# Fitting a minibinder to a Desulfovibrio DinB family protein

The surface this binder covered on a DinB family protein from Desulfovibrio was mostly one helical stretch, rich in charged residues and histidines, with an exposed methionine. A neighboring loop carrying a tryptophan extended the site.

Target sequence: MDLKKGQDIIEGFDALLHATDPALAHVRVTSGAWTLTEIVGHLVDSAANNHQRFARLISGNLEQFPPYEAENFVMVQQYDGCDFAEMANFWRQYNWLLMHIMQIIPANALENIWQRPDGPKSLRTLIEGYFEHIQMHSDHYRERMQQIAEDRK

The starting design, an 88-residue minibinder: DDDEDDDEDDFEFDEEDRERLRKELERLVKQFERELEQGKVVDPAQVRTLIRLVFRFRRQMDDDGPTEEDRELLRRAYPILDRIVARF

Folding the sequences together gives this model.
Amino acid sequence: MDLKKGQDIIEGFDALLHATDPALAHVRVTSGAWTLTEIVGHLVDSAANNHQRFARLISGNLEQFPPYEAENFVMVQQYDGCDFAEMANFWRQYNWLLMHIMQIIPANALENIWQRPDGPKSLRTLIEGYFEHIQMHSDHYRERMQQIAEDRK
Amino acid sequence: DDDEDDDEDDFEFDEEDRERLRKELERLVKQFERELEQGKVVDPAQVRTLIRLVFRFRRQMDDDGPTEEDRELLRRAYPILDRIVARF
């Protein structure tokens, strides 16, 4: 499986994290909005859930995997209370582990199926969606940075 | 080939394209406002469309300088975006 696009997405978000002023990482622009640290925390939750899906799908089809409620997880885990630099570094290192796992997937295992209530999804399609999700939240993160910057002018 | 893949292409030309992008974003924001108010299930494909529209609109504003109308649209769009992305 070609992982070049995914690697570029991870590196792009890591660059955004390195460009972040830590003094702004805990700014909440309105009560319903995630802080920059919380966006990273949500992406850690995504990495953790997909880590377990990948591991299971390498060995065969997956019948059940519990869903999680992203907004509730960010709240109950209190990600905004975490040190931003440590959270950012953890996300980067966790994704290096996931890159290793994805690189060693046998070609035939990419076609193993997660039988979701919403319809079947192959390991290949799950991996593509994992990276697309990071890109979506990278764009979200970049827009939040701009929003924070504009509010402080 | 790269031109066709890259939504940052110069094909997003001028004030007419900016106005088209603004109207498209406004339409989608109104659609999501109604769907959220009605308790409807949000379509993931449309979430990605909303993110891309906000990103492109922000980039166009940065190139042209934001108007008060642009700022108002973003102020309205961000709460919708925040509620929706938190579900994914």
């Amino acid at each position: 499986m070609d992982l070049k696009k995914g690697q570029d997405i991870i590196e792009g978000f890591d660059a955004l994290l390195h460009a972040t002023d830590p003094a702004l990482a805990h700014v909440r622009v309105t009560s319903g909005a995630w802080t920059l640290t919380e966006i990273v925390g949500h992406l850690v939750d995504s990495a953790a859930n997909n880590h377990q899906r990948f591991a299971r799908l390498i060995s065969g089809n997956l019948e059940q995997f519990p869903p999680y409620e992203a907004e509730n997880f960010v709240m109950v885990q209190q990600y905004d209370g975490c040190d931003f630099a440590e959270m950012a570094n953890f996300w980067r290192q966790y994704n290096w582990l996931l890159m290793h796992i994805m690189q060693i997937i046998p070609a035939n295992a990419l076609e193993n199926i997660w039988q979701r209530p919403d319809g079947p999804k192959s390991l290949r399609t799950l991996i593509e969606g994992y990276f697309e999700h990071i890109q979506m939240h990278s764009d979200h993160y970049r827009e939040r940075m701009q929003q924070i910057a504009e509010d402080r002018k | 080939d790269d031109d066709e893949d890259d939504d940052e292409d110069d094909f997003e030309f001028d004030e007419e394209d900016r106005e088209r992008l603004r109207k498209e974003l406004e339409r989608l924001v109104k659609q999501f406002e109604r769907e959220l108010e009605q308790g409807k299930v949000v379509d993931p494909a449309q979430v990605r469309t909303l993110i891309r529209l906000v990103f492109r609109f922000r980039r166009q504003m940065d190139d042209d300088g934001p108007t008060e109308e642009d700022r108002e649209l973003l102020r309205r769009a961000y709460p919708i975006l925040d509620r929706i992305v938190a579900r994914f």

The binder's second helix ran along the target from Glu132 to Gln146. Its third helix met the same stretch and also reached target Ala33, Trp34 and Glu71. All structures and outcomes here came from computational prediction of the interface, and none was measured. Each round was compared with the baseline, the best design up to that point.

## Round 1: E33A

Binder Glu33, in the first helix, had no persistent contact with the target. The alanine variant outperformed the starting design in silico and became the baseline. The new residue made no lasting contact either, although binder Arg48 now rested against target Gln135, so the benefit was probably indirect.

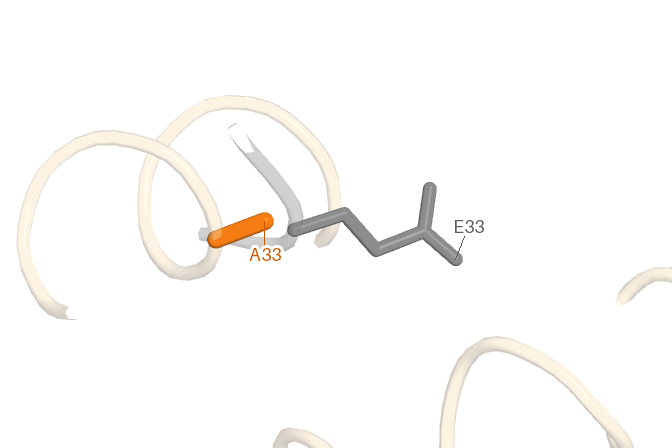
E33A, with the old side chain gray and the new one orange; target residues, blue in the close-ups, are too distant to appear here. Only one of the repeated predictions is pictured each time, with dashes for its possible hydrogen bonds; only those that persist from model to model count as bonds in the text.

## Round 2: D82L

Leucine replaced binder Asp82, a third-helix residue that lay against target Ala33 and formed a salt bridge with Arg144. The variant was expected to be a far weaker binder, and it could not be placed reliably on the target. Leucine cannot pair with arginine's charge, which likely accounted for the loss.

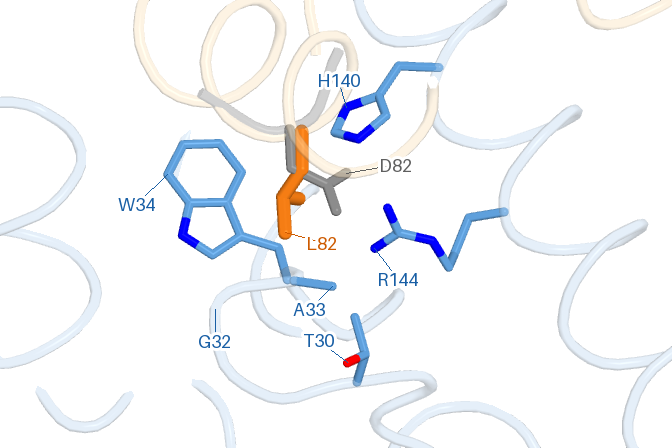
D82L overlaid on the baseline pose, with target Thr30, Gly32, Ala33, Trp34, His140 and Arg144.

## Round 3: F88M

The binder's last residue, Phe88, touched target Met136, while its backbone hydrogen-bonded to His42 and His133. Methionine gave a stronger predicted binder and was kept. The His133 and Met136 contacts survived, but the His42 bond dropped out, as did binder Phe55's contact with target Arg142. A flexible side chain may have fitted more easily, though the contacts did not explain the gain.

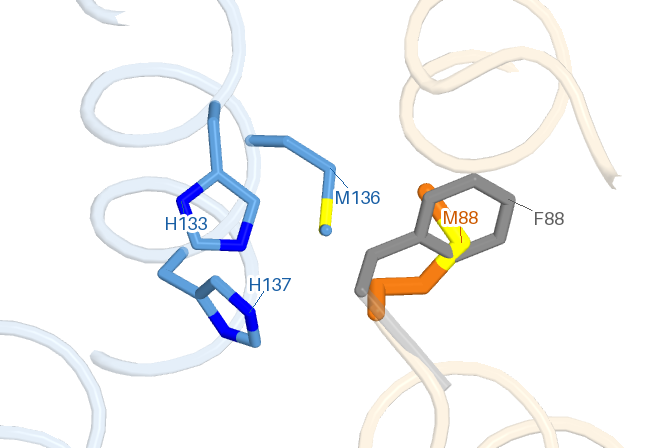
F88M beside target His133, Met136 and His137.

## Round 4: R48K

In the baseline, Arg48 on the binder's second helix lay along target Gln135 and Met136 and formed a salt bridge with Asp139. Lysine underperformed badly in silico. No dependable binding arrangement emerged, suggesting that positive charge alone could not replace arginine's reach and broad hydrogen-bonding group.

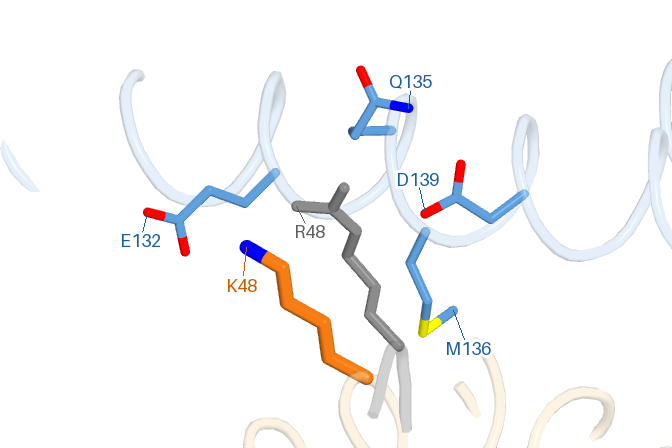
R48K with target Glu132, Gln135, Met136 and Asp139.

## Round 5: R58I/D82Q

Binder Arg58, in the second helix, paired with target Glu143 and touched Gln146, while binder Asp82 paired with target Arg144 beside Ala33. Replacing both was expected to weaken binding greatly, and the variant's position on the target was uncertain. Losing the complementary charges was a plausible cause, but neither mutation's share could be separated out.

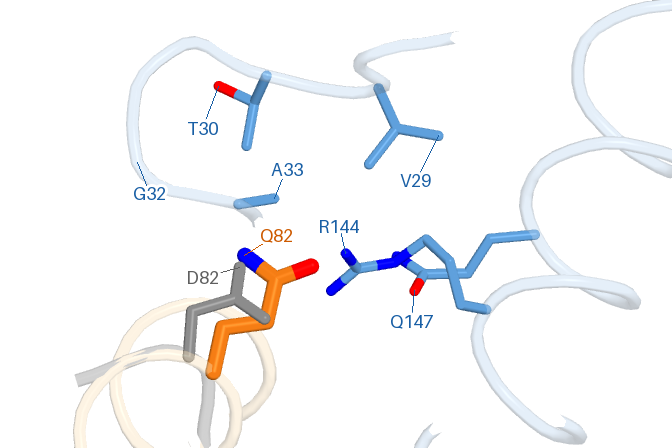
D82Q overlaid on the baseline pose, near target Ala33, Arg144 and Gln147.

## Round 6: F55N

Binder Phe55, in the second helix, leaned on target Gln146. With asparagine there, the design fell far below the baseline in silico and had no well-defined docking position. The small polar amide probably could not supply the ring's broad packing surface.

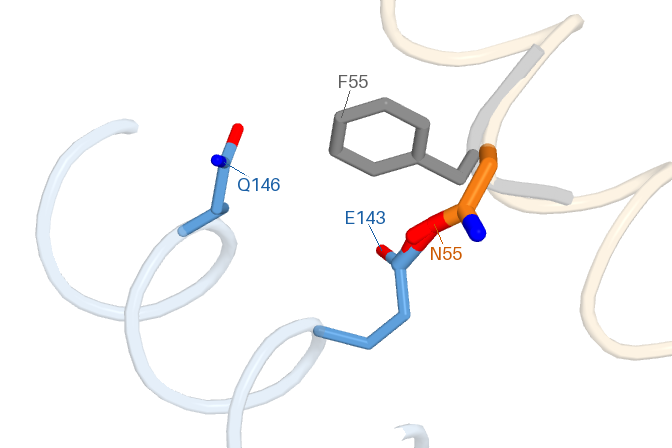
F55N next to target Glu143 and Gln146.

## Round 7: V47A/I51L

On the binder's second helix, Val47 touched target Met136, and Ile51 sat among target Met136, Asp139 and His140. The double mutant underperformed in silico. Leu51 kept the same neighbors, but Ala47 only grazed Met136. Binder Val85 gained contact with target His137, while binder Arg48 lost its salt bridge to Asp139 and binder Ala86 its backbone bond to Glu71. Either mutation could have disturbed the fit.

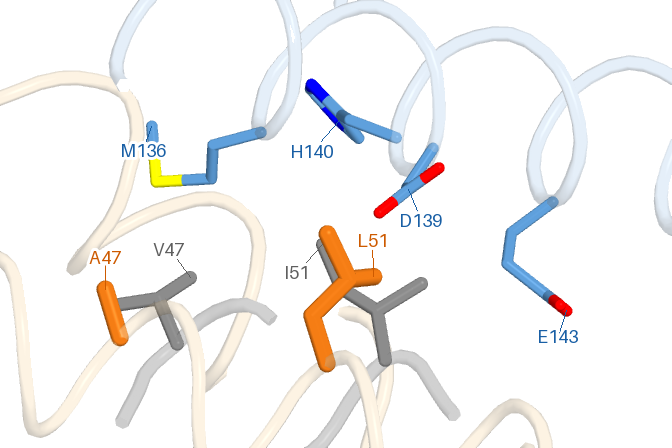
V47A/I51L with target Met136, Asp139, His140 and Glu143.

## Round 8: V54Y

Tyrosine replaced binder Val54, which sat in the second helix against target Glu143. A much weaker binder was predicted, with no trustworthy placement on the target. The large ring may have been too bulky for the space that valine filled.

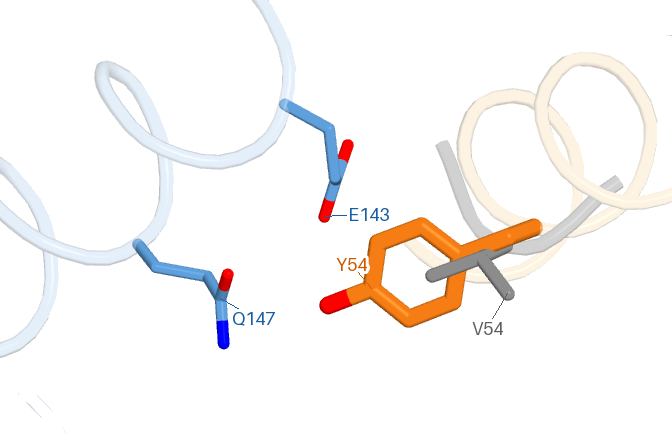
V54Y overlaid on the baseline pose, beside target Glu143 and Gln147.

## Round 9: E35V/Q60A

Neither Glu35 in the binder's first helix nor Gln60 in its second touched the target consistently. Together, the mutations outperformed the baseline in silico, and both were carried forward. No new contact appeared to explain this. An effect on the binder's own fold was possible, but neither mutation could be credited alone.

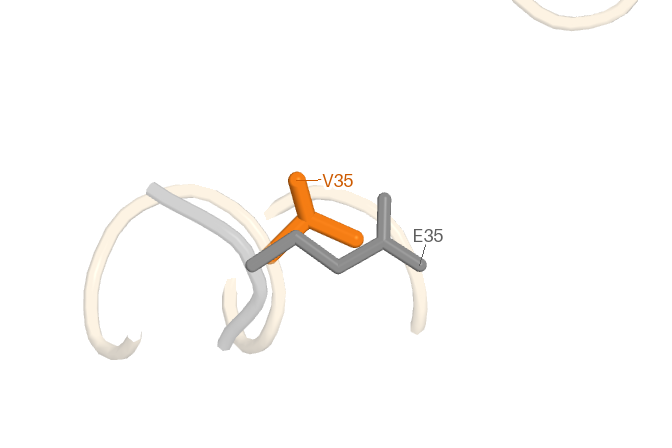
E35V, with no target residue near enough to draw.

## Round 10: R52N

Binder Arg52, in the second helix, only brushed target Asp139. The asparagine variant was expected to be a stronger binder and became the baseline. Asn52 hydrogen-bonded to target Asp139 and Arg142, and binder Phe55 regained contact with Arg142. An amide both donates and accepts hydrogen bonds, which likely suited these oppositely charged partners. Removing a positive charge near Arg142 may also have helped.

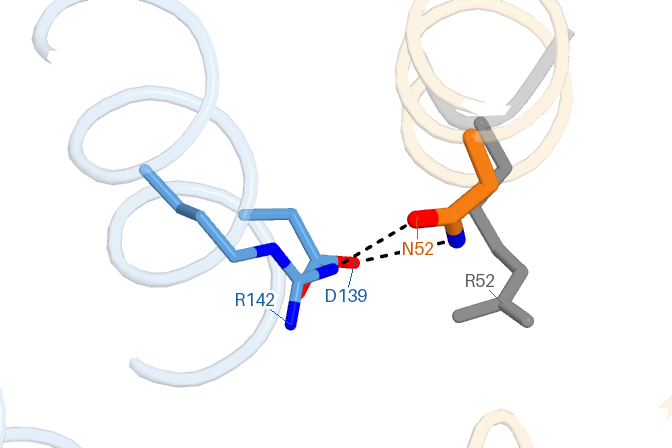
R52N with target Asp139 and Arg142.

## Round 11: R48K

This mutation returned on the updated baseline, where binder Arg48 still contacted target Gln135 and Met136 and paired with Asp139. Again it underperformed heavily in silico. Lys48 paired with target Glu132 instead, binder Asn52 lost its hydrogen bonds, and binder Pro44 came away from target Met136. Arginine therefore seemed to support the surrounding contacts as well as its own.

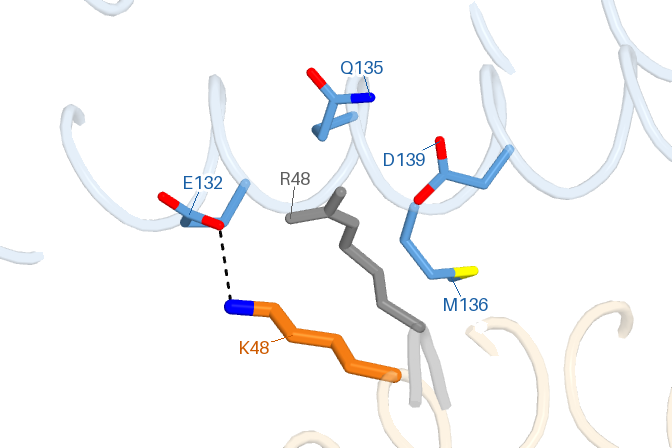
R48K among target Glu132, Gln135, Met136 and Asp139.

## Round 12: A86S

Binder Ala86, in the third helix, nestled against target Trp34 and Glu71, with a backbone-to-backbone hydrogen bond to the latter. Serine left predicted binding about the same, so alanine stayed. All those contacts persisted, presumably because serine was also small and the bond did not involve the side chain.

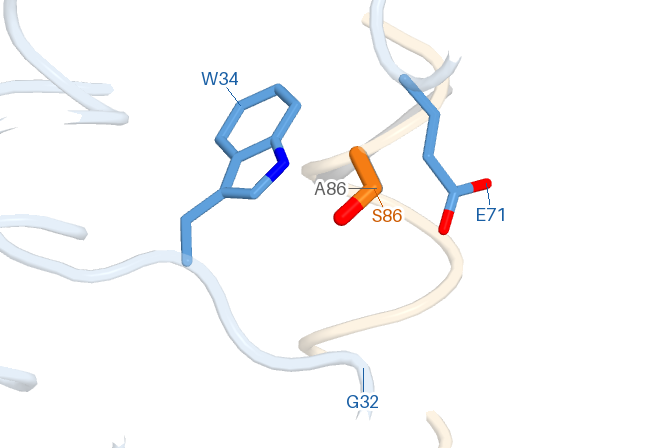
A86S beside target Gly32, Trp34 and Glu71.

## Round 13: I51L

Binder Ile51, in contact with target Met136, Asp139 and His140, was now changed on its own. The result was a weaker predicted binder. Leucine touched the same residues, yet binder Asn52 lost its bonds to target Asp139 and Arg142, and binder Phe55 left target Gln146. Moving the side chain's branch point may have altered how the helix sat, which would also fit round 7.

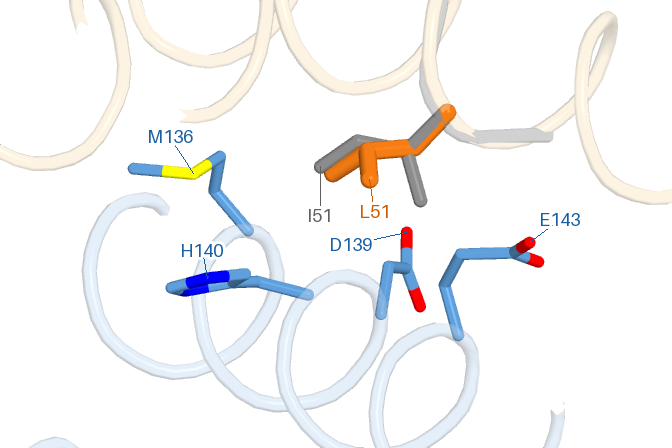
I51L with target Met136, Asp139, His140 and Glu143.

## Round 14: V54Y

Binder Val54 still rested on target Glu143 when tyrosine was tried on the newer baseline. In silico, it underperformed by a wide margin. The binder shifted, with Tyr54 touching target Met136 and hydrogen-bonding to Asp139. Binder Pro44 and Val47 lost contact with Met136, and binder Arg48 with Gln135. As in round 8, the ring apparently did not fit the original arrangement.

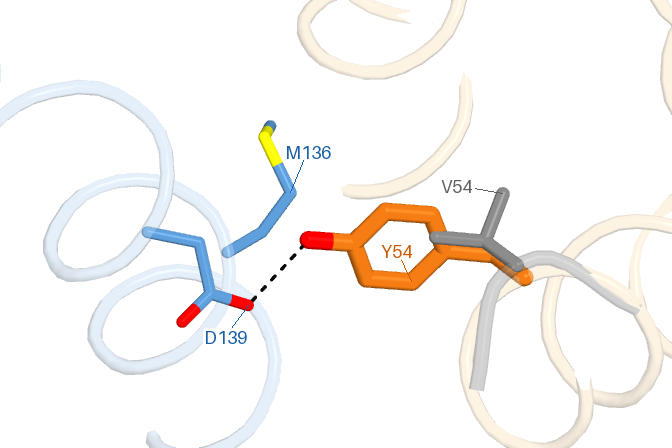
V54Y with target Met136 and Asp139, the baseline binder overlaid on the variant's pose.

## Round 15: P44M

Binder Pro44, early in the second helix, touched target Met136. Methionine roughly matched the baseline in silico and was not adopted. It reached target Glu132 and His133 instead, while binder Met88 lost the backbone bond to target His42, which had reappeared in the baseline. These changes may have offset each other.

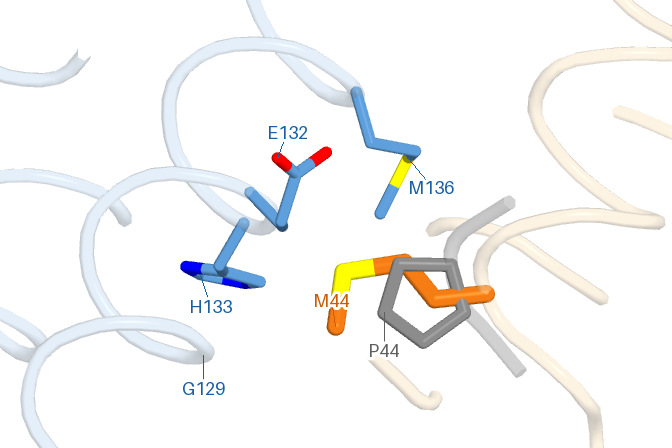
P44M near target Gly129, Glu132, His133 and Met136.

## Round 16: R48Q

Neutral glutamine replaced binder Arg48, the partner of target Asp139 and neighbor of Gln135 and Met136. Far weaker binding was predicted. Gln48 only skimmed those residues, and binder Pro44, Asn52 and Met88 lost their respective contacts with target Met136, Asp139 and His42. Taken with the lysine results, this suggested that both arginine's charge and its shape mattered.

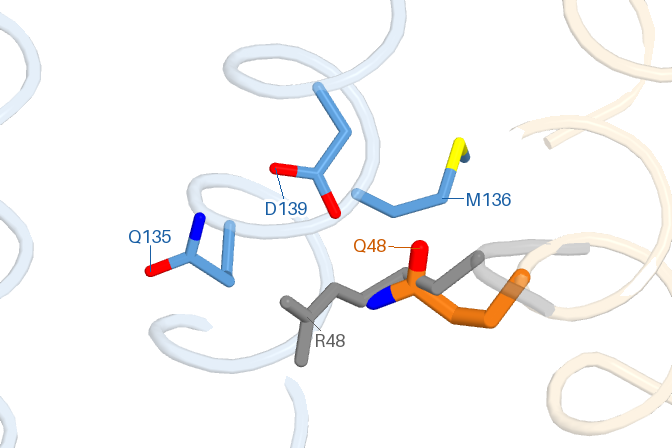
R48Q beside target Gln135, Met136 and Asp139.

## Round 17: V85S

Binder Val85, in the third helix, lay against target His140. The serine variant underperformed severely in silico, and its placement could not be established. Smaller and more polar, serine probably failed to cover the histidine ring as valine had.

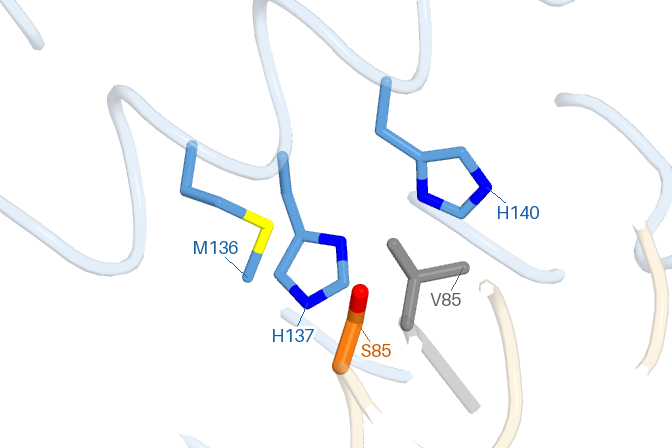
V85S with target Met136, His137 and His140.

## The resulting design and what the target favored

The best design carried E33A/E35V/R52N/Q60A/F88M. It was expected to be a far stronger binder than the start, and its interface was predicted with confidence.

Final sequence: DDDEDDDEDDFEFDEEDRERLRKELERLVKQFARVLEQGKVVDPAQVRTLINLVFRFRRAMDDDGPTEEDRELLRRAYPILDRIVARM

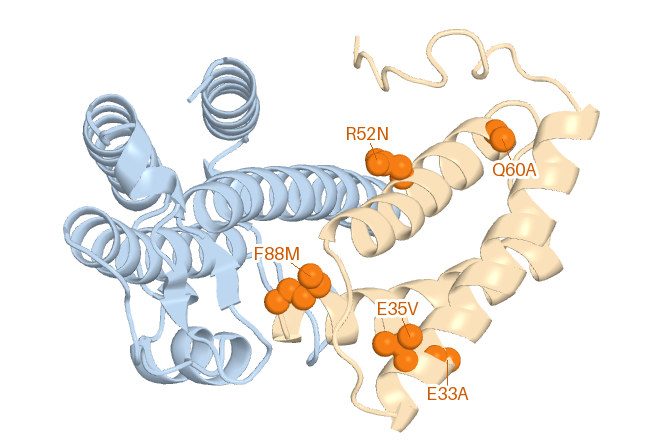
The final complex, with the target pale blue, the binder pale orange and side chains that differ from the start as orange spheres.

The predictions favored a closely fitted nonpolar center: binder Val47 and Ile51 on target Met136, Val54 on target Glu143, Val85 on target His140, and the Phe55 ring across target Arg142 and Gln146. Around it, they favored matched polar groups, with arginine at binder position 48 for target Asp139, asparagine at 52 for target Asp139 and Arg142, and aspartate at 82 for target Arg144. Binder Arg58 and Tyr78 both engaged target Glu143, although the former was never changed alone and the latter was untested.

Toward the edges, methionine was preferred to phenylalanine at binder position 88, while position 86 tolerated alanine or serine and position 44 proline or methionine. Some changes away from the interface also helped, for unclear reasons. The predictions argued against a bulky ring at binder position 54, small polar residues at 55 or 85, and removing the charge at 48 or 82. They disfavored even the conservative swaps to lysine at 48 and leucine at 51.